The target was rubrerythrin from Syntrophomonadaceae.

Target sequence: MSSYEVSPQLISKIERIIDHDFEAMSLLAEVSEDIRDPTVRALITDIIGDEYGHVRFFTLLLASVTTIPVKTKMNEEYSVNLEEDNI

Starting binder sequence: MKMSKSEIILLILRIILRIEEIHRELIKEFKQAAQQELAEAKKKAVTSGFGGGEGDKISFLENLISTLESLEKLYAVLEKEVREEIEEVEQ

The predicted pose of the binder on its target:
Amino acid sequence: MSSYEVSPQLISKIERIIDHDFEAMSLLAEVSEDIRDPTVRALITDIIGDEYGHVRFFTLLLASVTTIPVKTKMNEEYSVNLEEDNI
Amino acid sequence: MKMSKSEIILLILRIILRIEEIHRELIKEFKQAAQQELAEAKKKAVTSGFGGGEGDKISFLENLISTLESLEKLYAVLEKEVREEIEEVEQ
């Protein structure tokens, strides 16, 4: 259906990266609970922000390459809305 | 046993380094899978001609691979910078 359908192996790689990003954010959040130094907390916050950005990118990528019923609800003339979500 | 400020910083830097190393490995594996899929899409396009819709998939995969190569380089630079910070703190 979609011209962007890719192999299950490729999908699996995207999912592994997303899982890693969430695990990294969770670990850094737990570690930060015991840290009061402002410089160290800023470093942790910056890295969590990077991992969140990666989650957003790979989640949108995953959605673009999986079979999604994007033609449901008669949104063919509104397919532009889906393209705007690809930032 | 108590941890000094430098020991806490080292712990955090080592955690960050490991996170970045794993991410780079996963990006490399993703790139390899994408390269294989691109090769298959190009082979299919040759046998079915231009009208098979493979051009959109090929263009997508080529852009994806270029992005993944850039991410690999980024993580390599970040890893080097974290290792240098670890060395400075350990002095």

All structures were computed models of target and binder, and the binding outcomes were predicted from them rather than measured.

The first variant, F60H/T67A, made the modelled interface deteriorate sharply from the starting design. On the binder's second helix, Phe60 had packed against target Tyr4, Leu61 and Val65, while Thr67 had only grazed target Phe57. The variant could not be placed reliably. A smaller, more polar histidine probably suited that hydrophobic patch less well, although the two replacements were not separated.

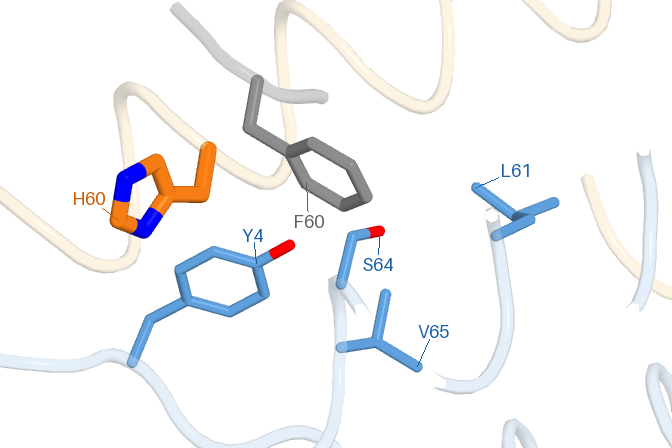
F60H beside target Tyr4, Leu61 and Val65, with the old side chain in gray, the new one in orange and target residues in blue. The close-ups each come from a single predicted structure, whose polar contacts are dashed; the text follows the consensus of the predictions, so the two can differ.

With F30H/K57F/L64I, the modelled interface deteriorated greatly. Phe30, on the binder's first helix, had lain among target Leu10, Lys13, Ile14, Ile17, Phe58 and Leu61. Binder Lys57 had hydrogen-bonded to the backbone of target Glu5, and binder Leu64 had brushed target Leu61. No dependable pose emerged, but putting a polar ring in the largely nonpolar site of Phe30 was a plausible cost.

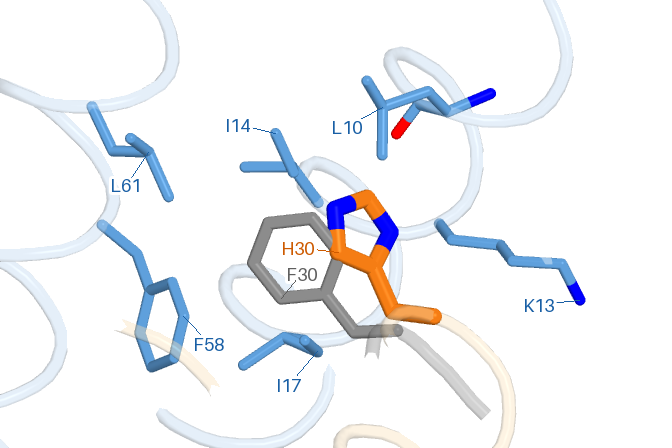
F30H among target Leu10, Lys13, Ile14, Ile17, Phe58 and Leu61.

I12E/Y75V brought a large deterioration of the modelled interface. Binder Ile12 had rested against target Val31, Ile35 and Ile44, where a glutamate would find no partner for its charge. Binder Tyr75 had both packed against and hydrogen-bonded to target His54, a bond that a valine side chain cannot make. Either change could have contributed, and the new contacts remained uncertain.

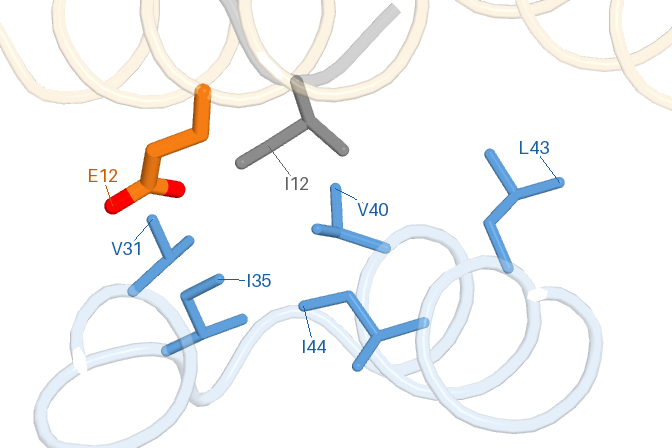
I12E near target Val31, Ile35 and Ile44.

The modelled interface deteriorated steeply with E29K/E37F/K57T. Binder Glu29 had formed salt bridges with target Lys13 and Arg16, and binder Glu37 had touched target Val6 and hydrogen-bonded to the side chain and backbone of target Ser7. The variant lacked a trustworthy pose. It presumably traded attraction for repulsion at position 29 and lost the bonds at 37, while Thr57 may have been too short to reach target Glu5.

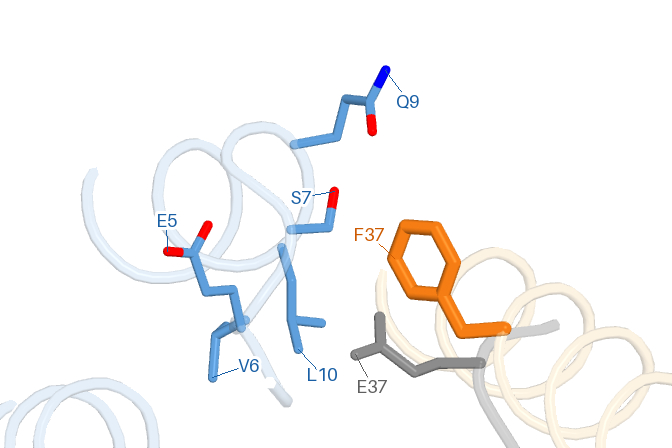
E37F alongside target Val6, Ser7 and Leu10.

For L26S/A34Y/K57H, deterioration of the modelled interface was severe. Binder Leu26 had covered target Arg16, Ile17 and His20, and binder Ala34 had just reached target Leu10. Serine may have left a gap and tyrosine may have crowded its neighbours, while His57 put the bond to target Glu5 at risk. Without a reliable placement, these explanations could not be told apart.

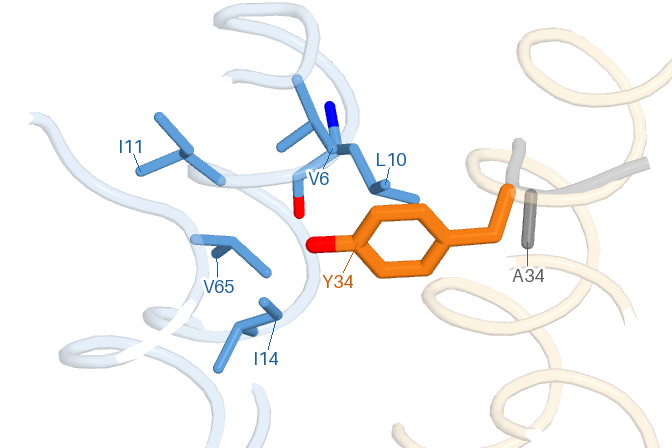
A34Y near target Val6, Leu10 and Ile14, with the variant overlaid on the earlier design's pose.

E37A/G53D/F60M caused the modelled interface to deteriorate markedly. Ala37 lacked the carboxylate that had bonded to target Ser7, and Met60 offered a flexible chain where a flat ring had met target Tyr4, Leu61 and Val65. Gly53, in a binder loop, had made no lasting contact with the target. The pose was unresolved, so an effect on loop shape also remained possible.

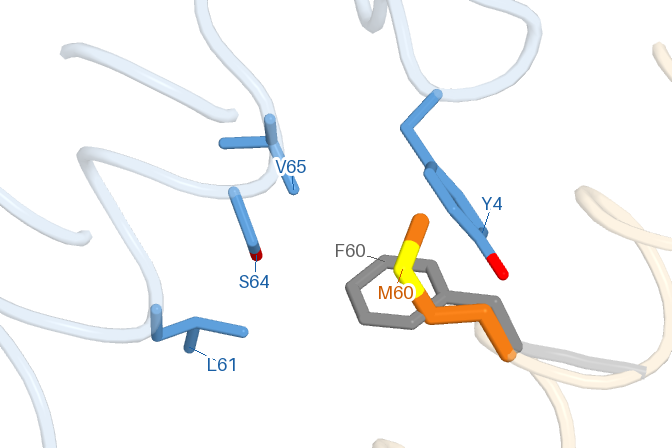
F60M beside target Tyr4, Leu61 and Val65, with the variant superimposed on the earlier design's pose.

Under D56F/F60I/Y75L, the modelled interface deteriorated, though less drastically. Binder Asp56 had only skimmed target Tyr4. All three new side chains were hydrophobic, yet no well-defined complex resulted. Any benefit from a ring at position 56 apparently failed to offset the loss of the ring at 60 and of the bond from binder Tyr75 to target His54.

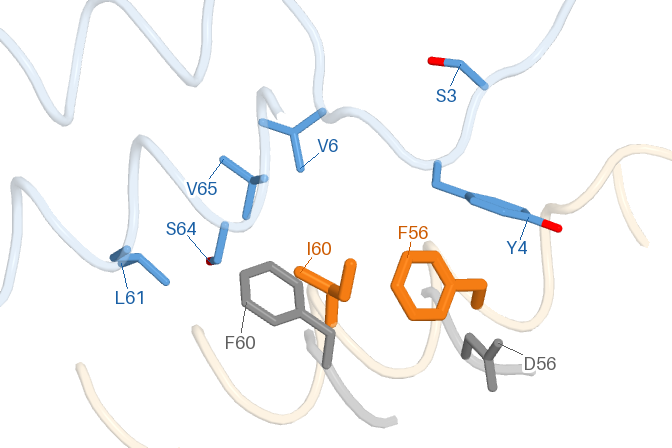
F60I and D56F with target Tyr4, Val6, Leu61 and Val65.

Next came E29Q/K57M/T67N, and the modelled interface deteriorated heavily. Neutral Gln29 could not keep the salt bridges to target Lys13 and Arg16, and Met57 had no side-chain donor for the backbone of target Glu5. Asn67 put a more polar group where threonine had brushed target Phe57. These were possible costs only, since the variant's placement was uncertain.

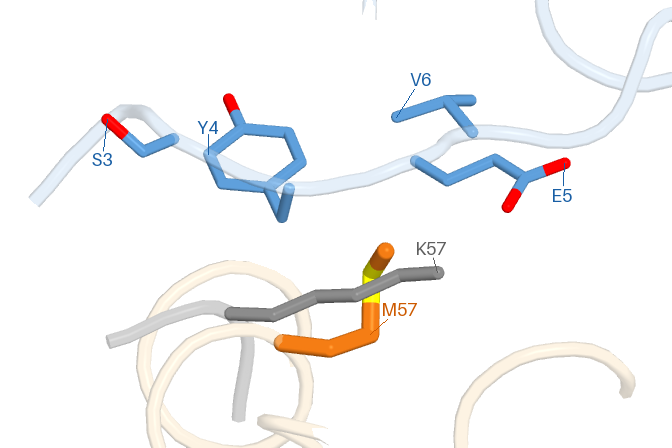
K57M next to target Tyr4, Glu5 and Val6.

A large deterioration of the modelled interface followed L26M/A33E/Y75W. Binder Ala33 had sat against target Lys13. Glutamate there might have paired with the lysine, but no dependable pose supported this. The extra bulk at positions 33 and 75 may have fitted poorly, as may a flexible methionine against target Arg16, Ile17 and His20.

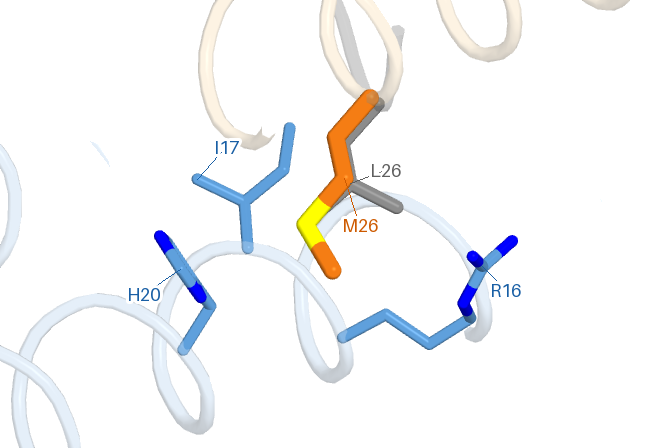
L26M facing target Arg16, Ile17 and His20.

With I15Y/F60L/L61M, the modelled interface deteriorated substantially. Binder Ile15 had packed against target Leu27, and binder Leu61 had lightly touched target Leu10. The new contacts could not be established. This was another setback involving the loss of binder Phe60, which suggested that its ring mattered, although other replacements had accompanied it each time.

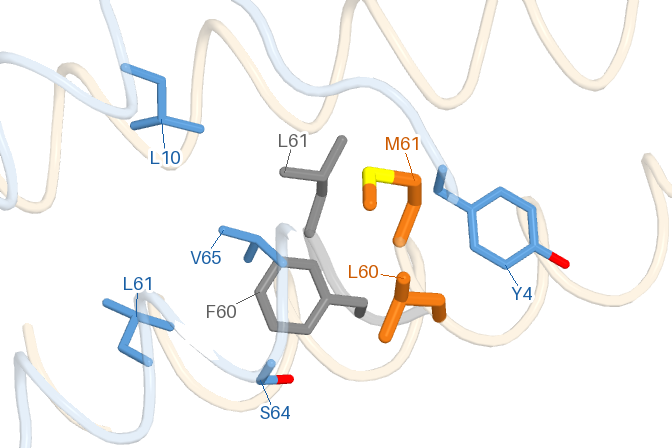
F60L and L61M near target Tyr4, Leu10, Leu61 and Val65.

I19R/A34L/E37L led the modelled interface to deteriorate sharply, leaving the starting design as the running best. Binder Ile19 had nestled against target His20, Ala24 and Leu28, with a backbone hydrogen bond to that histidine. The variant had no reliable pose. A long, charged arginine probably fitted this site badly, Leu34 added bulk near target Leu10, and Leu37 could not keep the bonds to target Ser7.

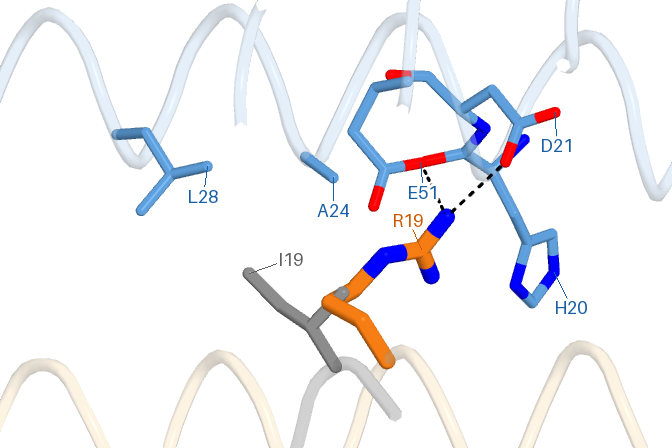
I19R among target His20, Asp21, Ala24, Leu28 and Glu51.

With H23F/Y75Q, the modelled interface improved greatly. Binder His23, on the first helix, had packed against target Ile17, His20 and His54 and hydrogen-bonded to target Asp21. Phe23 gave up that bond, kept the packing and also reached target Phe58. Gln75 made no persistent contact, so the tyrosine's interactions with target His54 were lost too. Fuller nonpolar packing at position 23 plausibly outweighed the lost hydrogen bonds, though neither replacement was tested alone. Both were carried forward in the new running best.

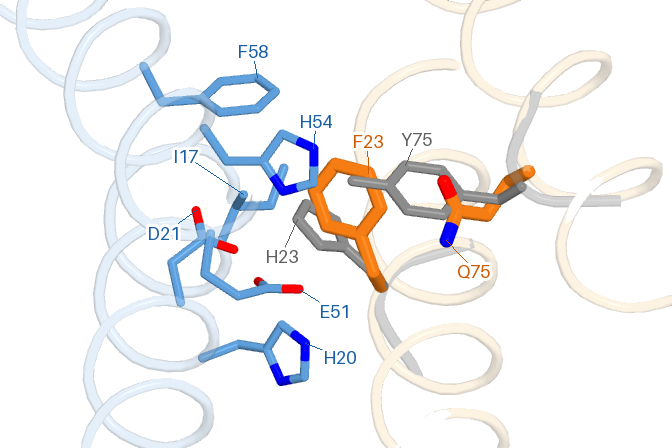
H23F and Y75Q with target Ile17, His20, Asp21, His54 and Phe58.

Against that design, L26I/F30L/F60Y made the modelled interface deteriorate severely. The replacements were conservative, but they altered binder Leu26 and Phe30, both in contact with target Ile17, together with binder Phe60. No credible pose showed what had happened. Different branching at position 26, a smaller side chain at 30 or a hydroxyl near target Leu61 and Val65 could have disturbed the fit.

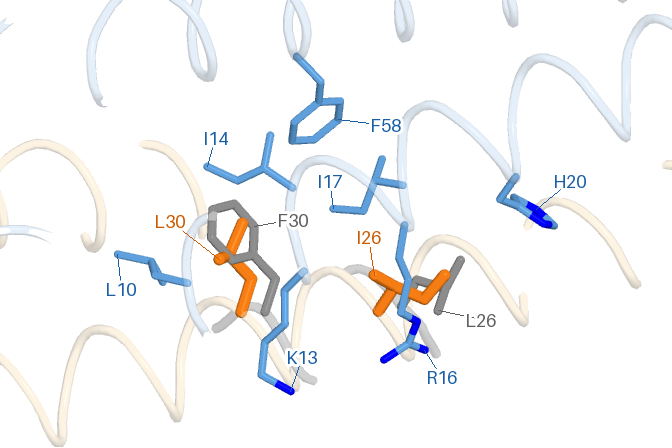
F30L and L26I beside target Leu10, Lys13, Ile14, Arg16, Ile17 and His20.

The modelled interface improved with I12V/I22T/K57A. In the running best, binder Ile12 had packed only against target Ile44, whereas the smaller Val12 also met target Val40. Thr22 preserved the contact with target His20. Ala57 exchanged the bond to target Glu5 for packing against target Tyr4. Elsewhere, binder Glu37 shifted from target Val6 to Leu10, and binder Phe60 picked up target Val6. Binder Glu29 lost its packing and salt bridge with target Lys13, while binder Glu20 came near the like charge of target Glu51. The smaller side chains may have let the helices settle well enough to absorb those costs. All three replacements were kept.

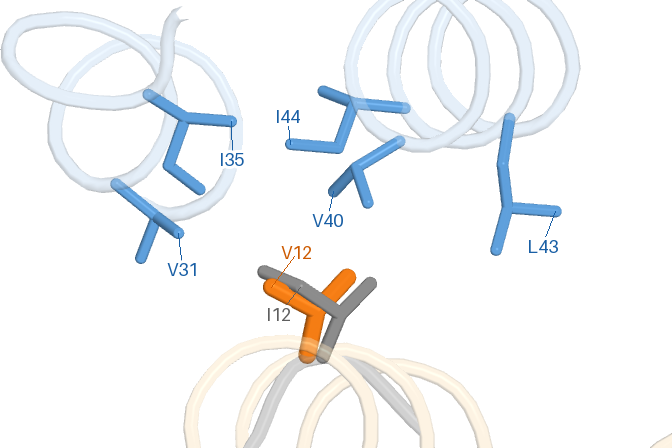
I12V near target Val31, Ile35, Val40 and Ile44.

E20R/I27V/F30L improved the modelled interface further and became the running best. Binder Glu20 had lain close to the acidic target residues Asp50 and Glu51, and Arg20 replaced that repulsion with a salt bridge to Asp50. Val27 only grazed target Ile17 and Phe58, where isoleucine had packed against Phe58. Leu30 retained target Leu10, Lys13, Ile14 and Ile17 but no longer reached Phe58 or Leu61. The second helix took up those contacts, with binder Leu64 meeting target Leu61 and binder Leu68 meeting target Phe58. Binder Ile19 also gained target Glu51, while binder Phe60 lost target Val6.

The charge reversal was an appealing explanation, but it was not isolated. F30L had now appeared in both a deterioration and an improvement, so those outcomes probably depended on the surrounding replacements.

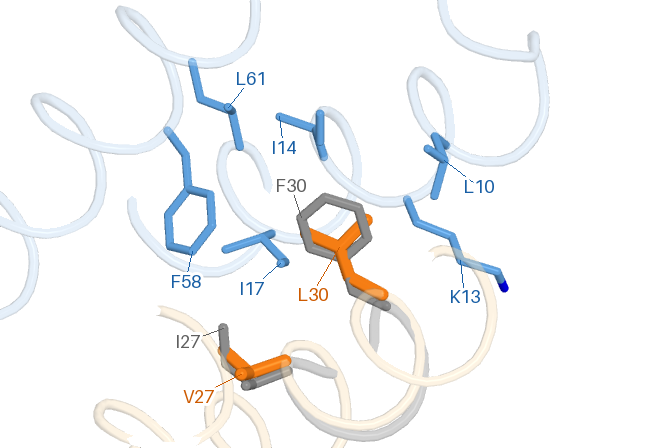
F30L and I27V with target Leu10, Ile14, Ile17, Phe58 and Leu61.

With I8A/I19T/L26S, the modelled interface deteriorated greatly, and the running best stayed unchanged. Ala8 lost target Ile35 and only brushed Val40. Thr19 kept target Ala24 but lost Leu28, Glu51 and the backbone bond to His20. Ser26 still touched target Ile17 and gained a hydrogen bond to His20, but gave up packing against Arg16 and His20. Binder Phe23 traded target His20 for Asp21. New contacts from binder Ile9 to target Val40 and from binder Ile15 to target Leu28 apparently could not make up for the thinner hydrophobic face.

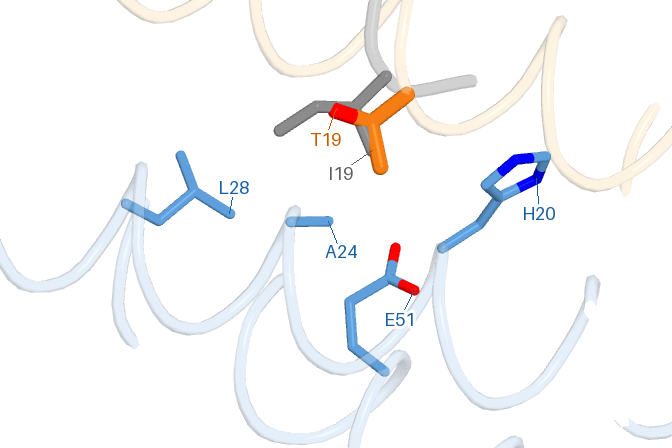
I19T beside target His20, Ala24, Leu28 and Glu51.

The best design overall carried I12V/E20R/I22T/H23F/I27V/F30L/K57A/Y75Q. Its modelled interface was greatly improved over the start and was predicted with confidence.

Final binder sequence: MKMSKSEIILLVLRIILRIRETFRELVKELKQAAQQELAEAKKKAVTSGFGGGEGDAISFLENLISTLESLEKLQAVLEKEVREEIEEVEQ

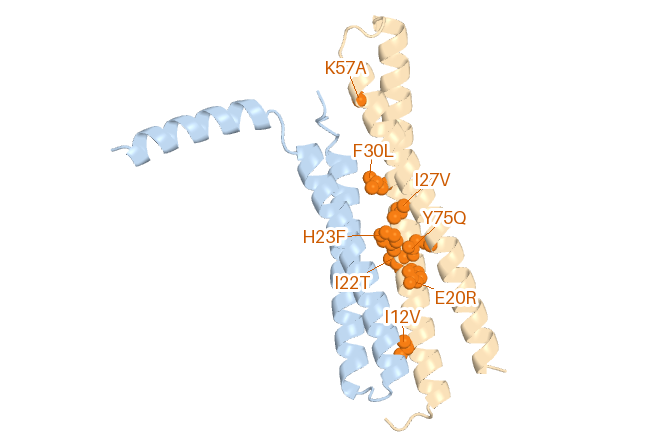
The whole final complex, with the target in pale blue, the binder in pale orange and side chains that differ from the start as orange spheres.

For this target, the predictions favored a continuous hydrophobic face on the binder's first helix. Ile8, Val12, Ile15 and Ile16 covered target Leu27, Ile35, Val40, Leu43, Ile44 and Ile47. Binder Ile19, Phe23, Leu26 and Leu30 continued that face along the target helix spanning Leu10 to Leu28, with the ring at 23 also reaching target His54 and Phe58. On the binder's second helix, Phe60 met target Tyr4, Leu61 and Val65, and leucines at 64, 68 and 71 covered target Leu61 and Phe58. Complementary polar groups flanked this core, pairing binder Lys5 with target Asp37, binder Arg20 with target Asp50, and binder Glu37 with target Ser7.

Smaller side chains were accommodated at binder positions 12, 22, 27, 30 and 57, and the original hydrogen bonds from 23, 57 and 75 were dispensable in the combinations kept. Because replacements always came in groups, the cautions remained inferences. The predictions favored keeping Phe60 and Glu37, and avoiding charge at 12 and 19, an acid at 20, a polar ring at 30, and the joint loss of large nonpolar side chains at 8, 19 and 26.